A binder at this site faces a chemically mixed surface, where acidic side chains lie among amides, small nonpolar residues and exposed backbone on helices, strands and loops. Any polar group it covers gives up water and needs a partner in return. The target is a NifU N-terminal domain-containing protein of the NIF iron-sulfur cluster assembly system, from Candidatus Paceibacterota, and the binder is a nanobody. All structures and changes in binding described here come from computation, not measurement.

The target sequence is: MPEDLYQEQIIEAASNPANMGELSEFDVATREVSNSCGDAFSVQIKLSKDRAVAEDIKWQGNGCAIGMAAMSLVSSACVEQPVSLILKWGEKEMLENLGLDHISPSRSKCMMLGLRTIQSCLKKL

The starting nanobody is: QVQLVESGGALVQPGGSLRLSCAASGFTVSLYAMRWYRQAPGKEREWVAGMSGFVGYASYEDSVKGRFTISRDDARNTVYLQMNSLKPEDTAVYYCNVDYGGDYWGQGTQVTVSS

Modelled complex:
């Protein structure tokens, strides 16, 4: 799928970010600083009692269009998911979520920051 | 304009079944986590079931596991809650919910389980 034709999914997710905000109650939290200009995200995660499921997630931050879309979409994909599943996700899953066949190395860093922030938060368990 | 419209609530005897629908407009359902909540009289709203965006992994509150099934029809932009083996304690107004740049809720649909 050509990168010069952004999917409506990317435009929608970047413009109307899912799960952006704060949780009134959470079990784990972290923040991340991107190596790209101004890209940074923090997350809060509420877990199930057995800590096996990510029941809810909220995030804050800012990034480029790809980074914002990826954070929005991955946060939606993580809700009510097994922690063990989320920890196994990588670039393949993020490309699928964005509807892309490939991505440049610099854009991949933007795309992956949100997932890595979530995974870093979950590894604090 | 984001809109969620629940339907399918009814009066049913214990042991019966109902299927609720949540018709969504103004956004693409498959991109967002969709959730069902319920609120019984005099109680706080409680989470019942949820479906993640994209692949659509389903999760359930313990009291409904094995009896309720959440599903999604992407072509119709609609989420369903199939409720089987209904009990009086399932009596509530059922709401669907999405976080699409903020929380949106439907108007709710009444489910009453009574003999």
């Amino acid at each position: 799928m050509p990168e010069d034709l952004y999917q409506e999914q990317i435009i929608e997710a970047a413009s109307n970010p899912a799960n952006m905000g704060e949780l009134s109650e959470f079990d784990v939290a972290t923040r991340e600083v991107s190596n790209s200009c101004g890209d940074a995200f923090s997350v809060q995660i509420k877990l199930s009692k057995d800590r096996a499921v990510a029941e809810d997630i909220k995030w804050q931050g800012n990034g480029c269009a790809i980074g914002m879309a990826a954070m929005s979409l991955v946060s939606s994909a993580c809700v009510e998911q097994p922690v063990s599943l989320i920890l196994k996700w990588g670039e393949k899953e993020m490309l699928e979520n964005l509807g892309l066949d490939h991505i440049s190395p610099s854009r991949s860093k933007c795309m992956m920051l949100g997932l890595r922030t979530i995974q870093s938060c979950l590894k604090k368990l | 304009q984001v809109q969620l419209v629940e339907s399918g609530g009814a009066l049913v005897q214990p042991g019966g079944s109902l299927r609720l629908s949540c018709a969504a407009s103004g956004f693409t359902v498959s991109l967002y986590a969709m959730r069902w909540y319920r609120q019984a009289p005099g109680k706080e709203r409680e989470w019942v079931a949820g479906m993640s965006g994209f692949v659509g992994y389903a999760s359930y509150e313990d009291s409904v596991k094995g009896r309720f099934t959440i599903s999604r029809d992407d072509a119709r932009n609609t989420v369903y809650l199939q409720m089987n083996s209904l009990k009086p304690e399932d009596t509530a107004v059922y709401y669907c919910n999405v976080d699409y740049g903020g929380d949106y809720w439907g108007q709710g649909t009444q489910v009453t389980v009574s003999s």

Residues are numbered sequentially along each chain, without an antibody numbering scheme. All mutations are in the binder, and each candidate is built on and compared with the current lead, initially the starting design.

The first candidate changes tyrosine 100 to arginine in CDR3, where the tyrosine packs against and hydrogen bonds to the target's Glu12 and Asn16. Predicted affinity is much higher, and this becomes the current lead. Arg100 keeps the contacts with Asn16 and forms a salt bridge with Glu12, whose other binder partner switches from Thr28 to Tyr32. Pairing the carboxylate with a positive charge probably explains the gain.

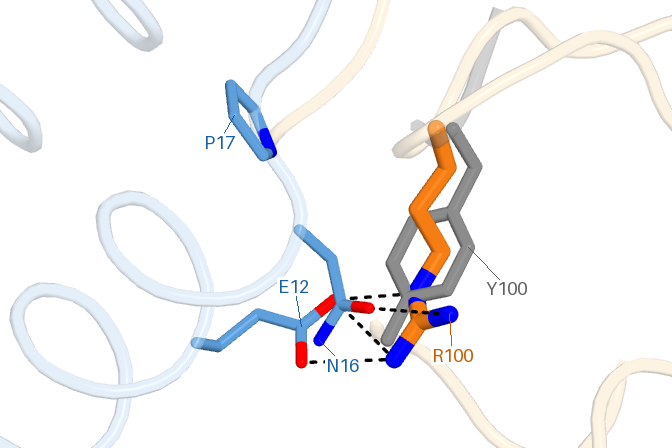
Tyrosine 100 to arginine beside Glu12, Asn16 and Pro17, with the old side chain gray, the new one orange and target residues blue. Each close-up shows one of several predicted models, with close polar atoms joined by dashes; the text goes by what most predictions agree on, which may be fewer bonds.

In CDR2, the mutation of serine 59 to aspartate replaces a hydrogen bond partner of the target's Glu80. It is predicted to destabilize the complex and is set aside. The bond disappears and Asp59 lies near the target's Glu55 and Glu80, suggesting repulsion in this setting.

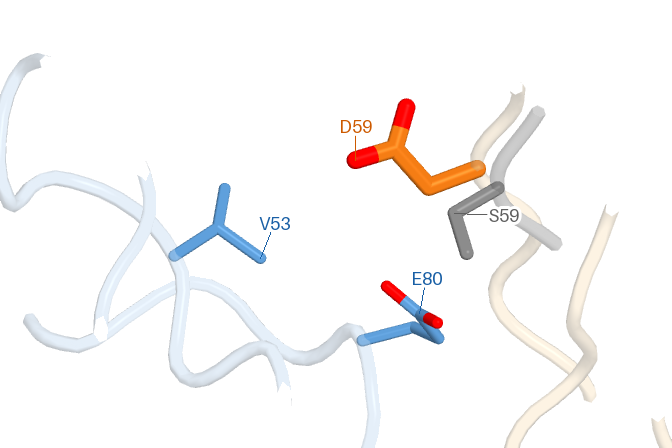
Serine 59 to aspartate, with the target's Val53 and Glu80.

Changing glycine 101 to glutamate adds a side chain where the CDR3 backbone hydrogen bonds to that of the target's Pro17. The candidate is predicted to bind far more weakly and is dropped. No reliable pose emerges, perhaps because so close an approach leaves little room.

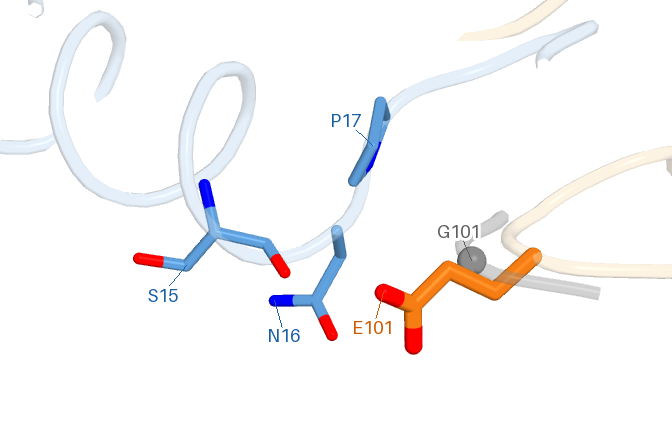
Glycine 101 to glutamate, with the target's Ser15, Asn16 and Pro17.

The next mutation, serine 52 to phenylalanine, alters a CDR2 residue resting on the target's Ala77. Predicted affinity falls sharply, so serine stays. The binder cannot be placed with confidence, and the ring may be too large to fit against the helix.

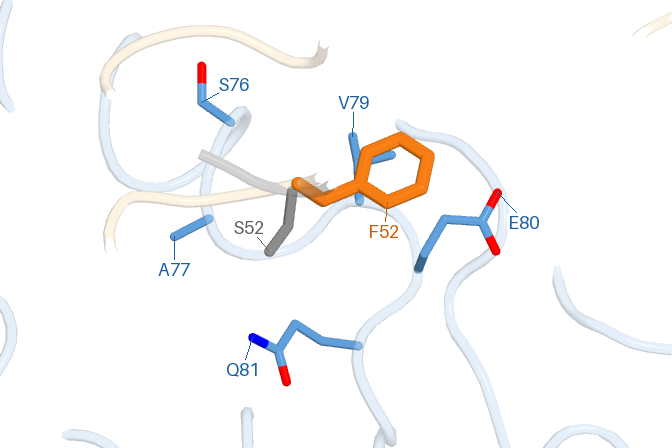
Serine 52 to phenylalanine, overlaid on the earlier pose near the target's Ser76, Ala77 and Val79.

The change of valine 55 to threonine concerns a CDR2 position with no lasting target contact. It is predicted to stabilize the complex and joins the current lead. Thr55 hydrogen bonds to the target's Gln81, so the benefit plausibly comes from adding a hydroxyl with little change of shape.

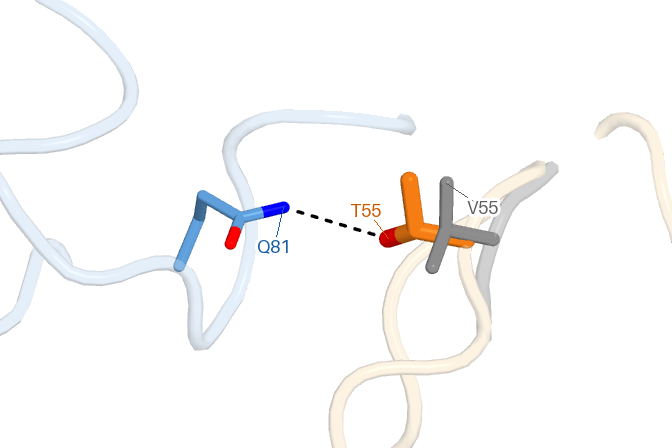
Valine 55 to threonine, with the target's Gln81.

Serine 59 to aspartate now returns alongside aspartate 103 to asparagine. The serine bonds to the target's Glu80, while Asp103, in CDR3, has no persistent contact. This candidate is predicted to bind more tightly, and both mutations are retained. Asp59 again sits near like charges and Asn103 finds no partner. Elsewhere, Gly101 gains a backbone bond to the target's Asn16 and Tyr57 reaches its Leu85, while Leu31 and Tyr32 rearrange their contacts. Removing one negative charge may offset adding another, but neither mutation can be credited individually.

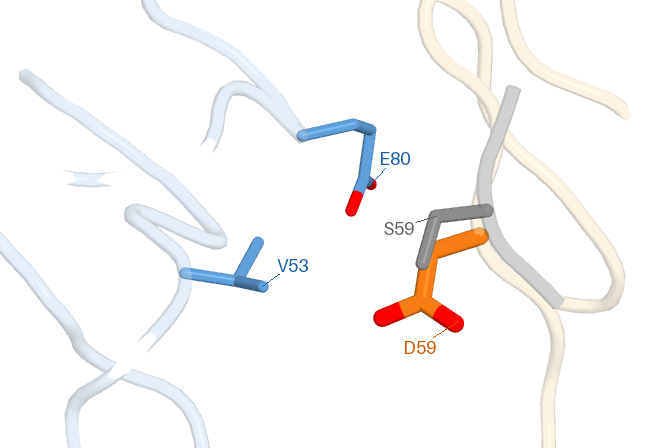
Serine 59 to aspartate in the double mutant, with the target's Val53 and Glu80.

Mutating aspartate 59 to threonine removes the charge lying against the target's Glu80. Predicted affinity is lower, and aspartate remains. Thr59 hydrogen bonds to Glu80 and the binder's Arg35 gains a salt bridge to it, although Tyr32 and Tyr57 lose packing on the target's Leu73 and Leu85. The local contacts do not explain the decline.

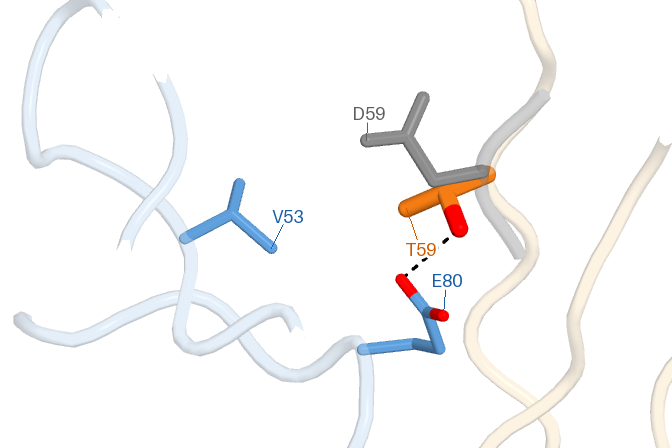
Aspartate 59 to threonine, with the target's Val53 and Glu80.

In CDR1, alanine 33 to leucine enlarges a residue that touches the target's Val79. The mutation is predicted to destabilize the complex greatly and is discarded. The model settles on no dependable pose, suggesting space for little more than a methyl group.

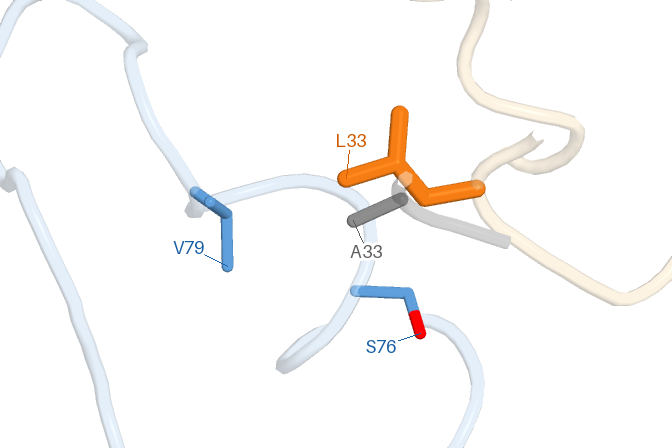
Alanine 33 to leucine, with the target's Ser76 and Val79.

Another candidate combines arginine 35 to lysine with tyrosine 57 to histidine. The arginine, in CDR1, forms a salt bridge with the target's Asp56, and the CDR2 tyrosine lies on its Gln81, Pro82 and Leu85. Binding is predicted to be tighter, making this the current lead. Lys35 preserves the bridge, while His57 gives up Leu85 and hydrogen bonds to Gln81. The binder's Asp99 gains a backbone bond to the target's Asn19, and Asp59 is no longer close to Glu55. These polar adjustments may all help, though the mutations' shares are unknown.

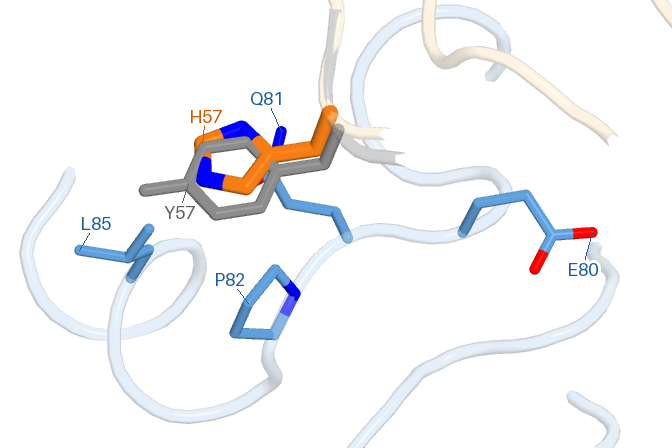
Tyrosine 57 to histidine, with the target's Glu80, Gln81, Pro82 and Leu85.

Arginine 100 to leucine is then paired with glycine 101 to glutamine. The arginine bridges to the target's Glu12, and the glycine bonds to the backbone of Asn16 and Pro17. Predicted affinity is far lower, and neither is kept. Leu100 touches only Ala18, and Gln101 holds Pro17 but loses Asn16; either loss could contribute.

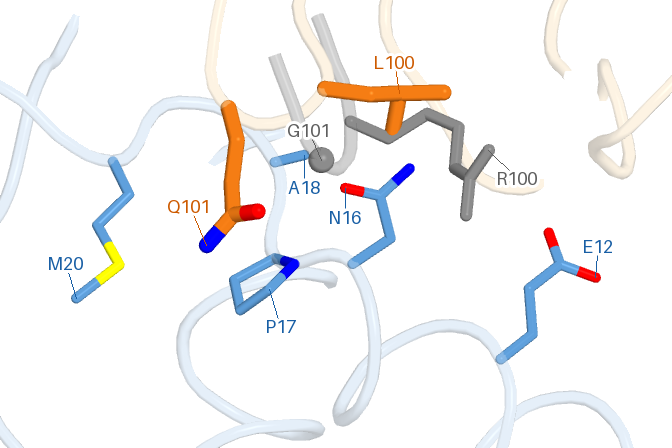
Arginine 100 to leucine and glycine 101 to glutamine, with the target's Glu12, Asn16, Pro17 and Ala18.

Alanine 33 to leucine is tried in the current lead, where the alanine contacts both Ser76 and Val79 of the target. Much weaker binding is again predicted, so alanine stays. The pose is once more uncertain, consistent with crowding.

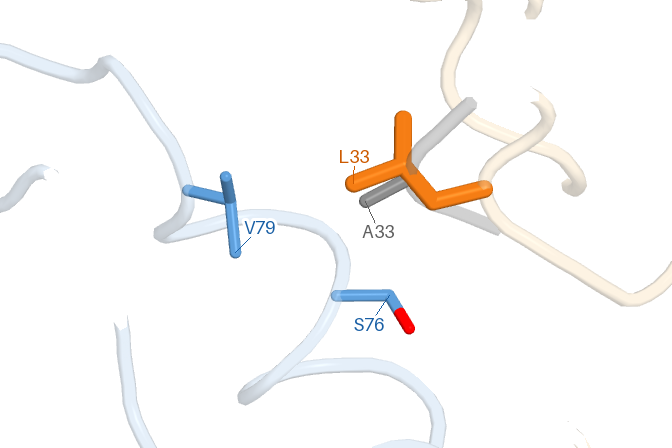
Alanine 33 to leucine in the newer background, with the target's Ser76 and Val79.

The following candidate changes glycine 53 to glutamate and glycine 102 to isoleucine. The former, in CDR2, shares a backbone hydrogen bond with the target's Ser76; the latter, in CDR3, grazes Pro17. The pair is predicted to destabilize the complex severely and is rejected. No credible arrangement is found, and either side chain might obstruct the approach or distort its loop.

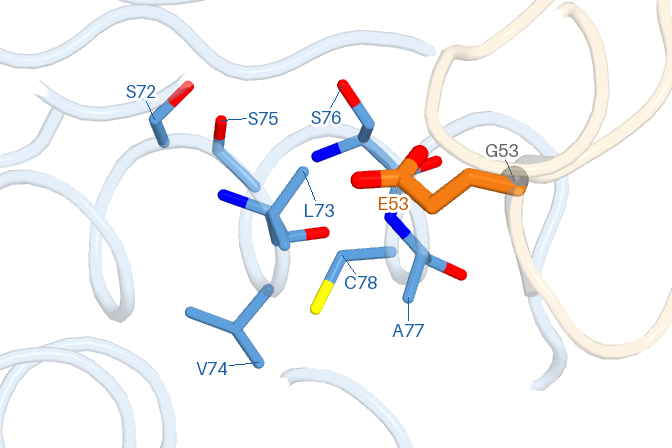
Glycine 53 to glutamate, overlaid on the earlier pose near the target's Leu73, Ser76 and Ala77.

Threonine 55 to leucine and aspartate 59 to glutamate alter residues that contact the target's Gln81 and Glu80, respectively. Predicted affinity drops, leaving the current lead in place. Leu55 now packs on the target's Trp89 and Glu59 on Val53 and Glu80, which apparently fails to repay the lost Gln81 hydrogen bond and some lost CDR3 contacts.

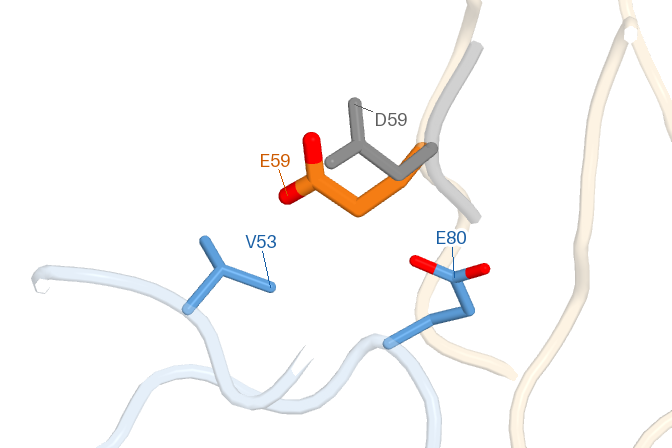
Aspartate 59 to glutamate, with the target's Val53 and Glu80.

Arginine 100 to valine with glycine 101 to tyrosine revisits the residues holding the target's Glu12, Asn16 and Pro17. The candidate is predicted to bind far more weakly and is not retained. Val100 only brushes the target, and Tyr101 packs on Pro17 without the backbone bond to Asn16. Added bulk seems a poor substitute for these polar links.

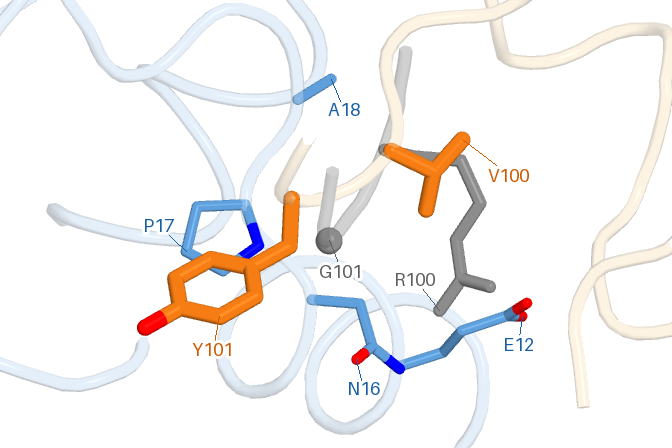
Arginine 100 to valine and glycine 101 to tyrosine, with the target's Glu12, Asn16, Pro17 and Ala18.

Alanine 33 to threonine and glycine 101 to tryptophan enlarge residues facing the target's Ser76 and Val79, and its Asn16 and Pro17, respectively. A large destabilization is predicted, and both are abandoned. The complex has no trustworthy pose; crowding at either position could be responsible.

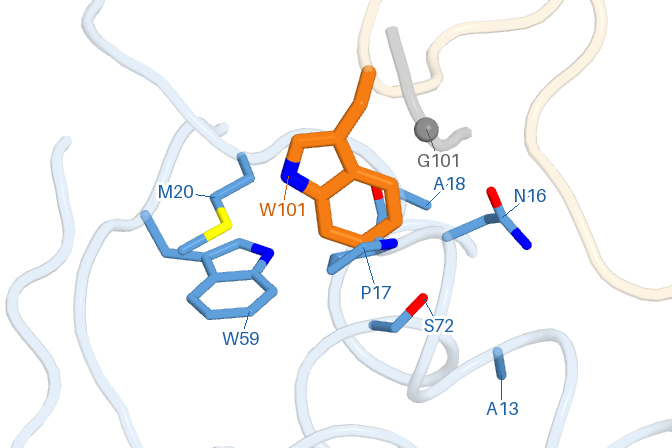
Glycine 101 to tryptophan, overlaid on the earlier pose near the target's Asn16, Pro17 and Trp59.

In CDR2, phenylalanine 54 to serine removes a ring lying against the target's Ala77, Glu96 and Asn97. Predicted affinity is much lower, so phenylalanine is kept. Ser54 makes no steady contact, the binder shifts, and CDR3 loses contacts with the target's Asn16, Ala18 and Asn19. The ring probably helps seat the whole binder.

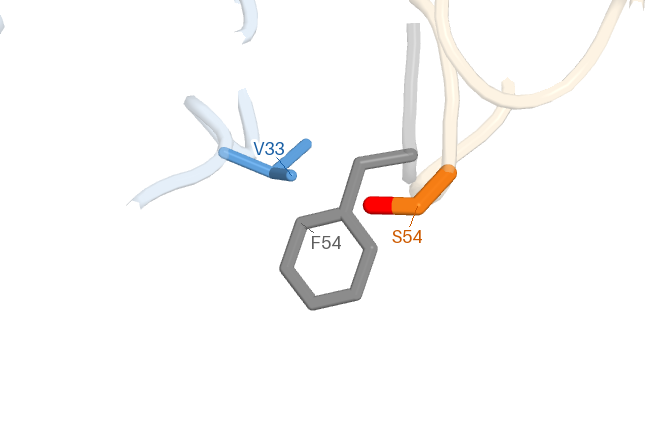
Phenylalanine 54 to serine, with the old binder overlaid on the new pose and the target's Val33 shown.

Arginine 100 to methionine puts a long, neutral side chain in place of the salt bridge partner of the target's Glu12. It is predicted to destabilize the complex strongly and is set aside. Met100 still packs on Asn16, and the binder's Thr28 resumes bonding to Glu12. As the sole mutation here, it supports the inference that length cannot replace arginine's charged group.

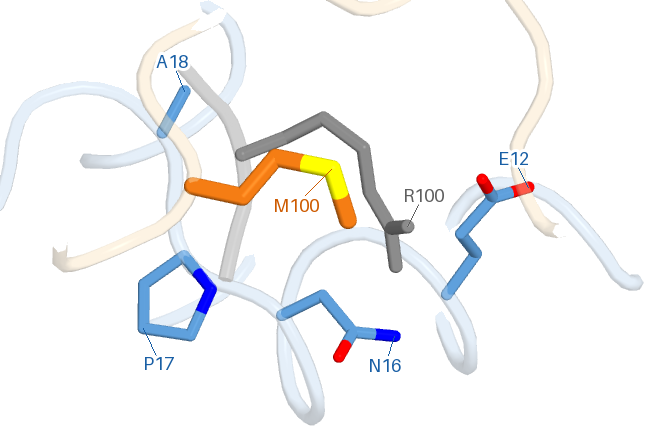
Arginine 100 to methionine, with the target's Glu12, Asn16, Pro17 and Ala18.

Histidine 57 to tyrosine and aspartate 59 to serine restore the starting residues where the binder meets the target's Gln81, Pro82 and Glu80. The candidate is predicted to bind much more weakly, and the current lead stands. Tyr57 regains Leu85 but loses the Gln81 hydrogen bond, while Ser59 bonds to Glu80 again. This exchange does not readily explain so large a loss.

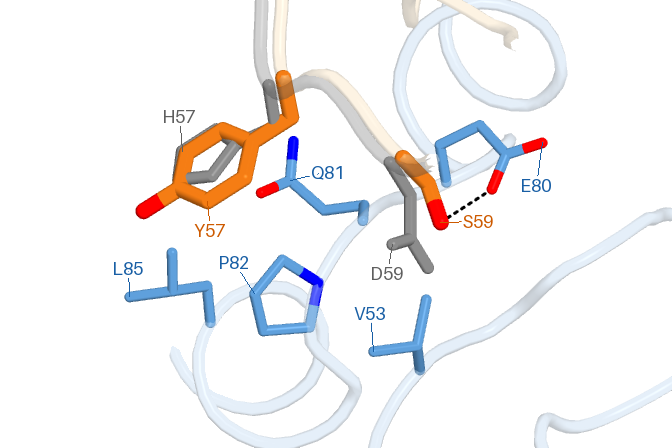
Histidine 57 to tyrosine and aspartate 59 to serine, with the target's Glu80, Gln81, Pro82 and Leu85.

The best design overall carries Lys35, Thr55, His57, Asp59, Arg100 and Asn103. Its interface is confidently modelled, and its predicted affinity is far higher than that of the starting nanobody.

Its sequence is: QVQLVESGGALVQPGGSLRLSCAASGFTVSLYAMKWYRQAPGKEREWVAGMSGFTGHADYEDSVKGRFTISRDDARNTVYLQMNSLKPEDTAVYYCNVDRGGNYWGQGTQVTVSS

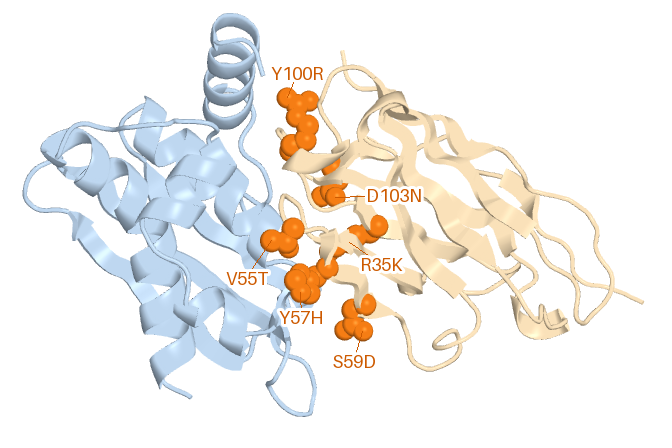
The final complex, with the target pale blue, the binder pale orange and side chains that differ from the start as orange spheres.

The predictions favor a binder that pairs charges across this site: Arg100 with the target's Glu12, Lys35 with Asp56, and Asp99 with Lys58. They also favor polar partners for the target's Gln81, supplied by Thr55 and His57, and a large ring at binder position 54. Binder positions 33, 52 and 101 appear to need small residues, and glycine is the cautious choice at 53, where the backbone bonds to the target's Ser76. Asp59 is favored in the later designs despite its acidic neighbor, so charge there must be judged in context. The main things to avoid are added bulk where the chains approach closely, loss of the Phe54 ring, and a neutral side chain at position 100.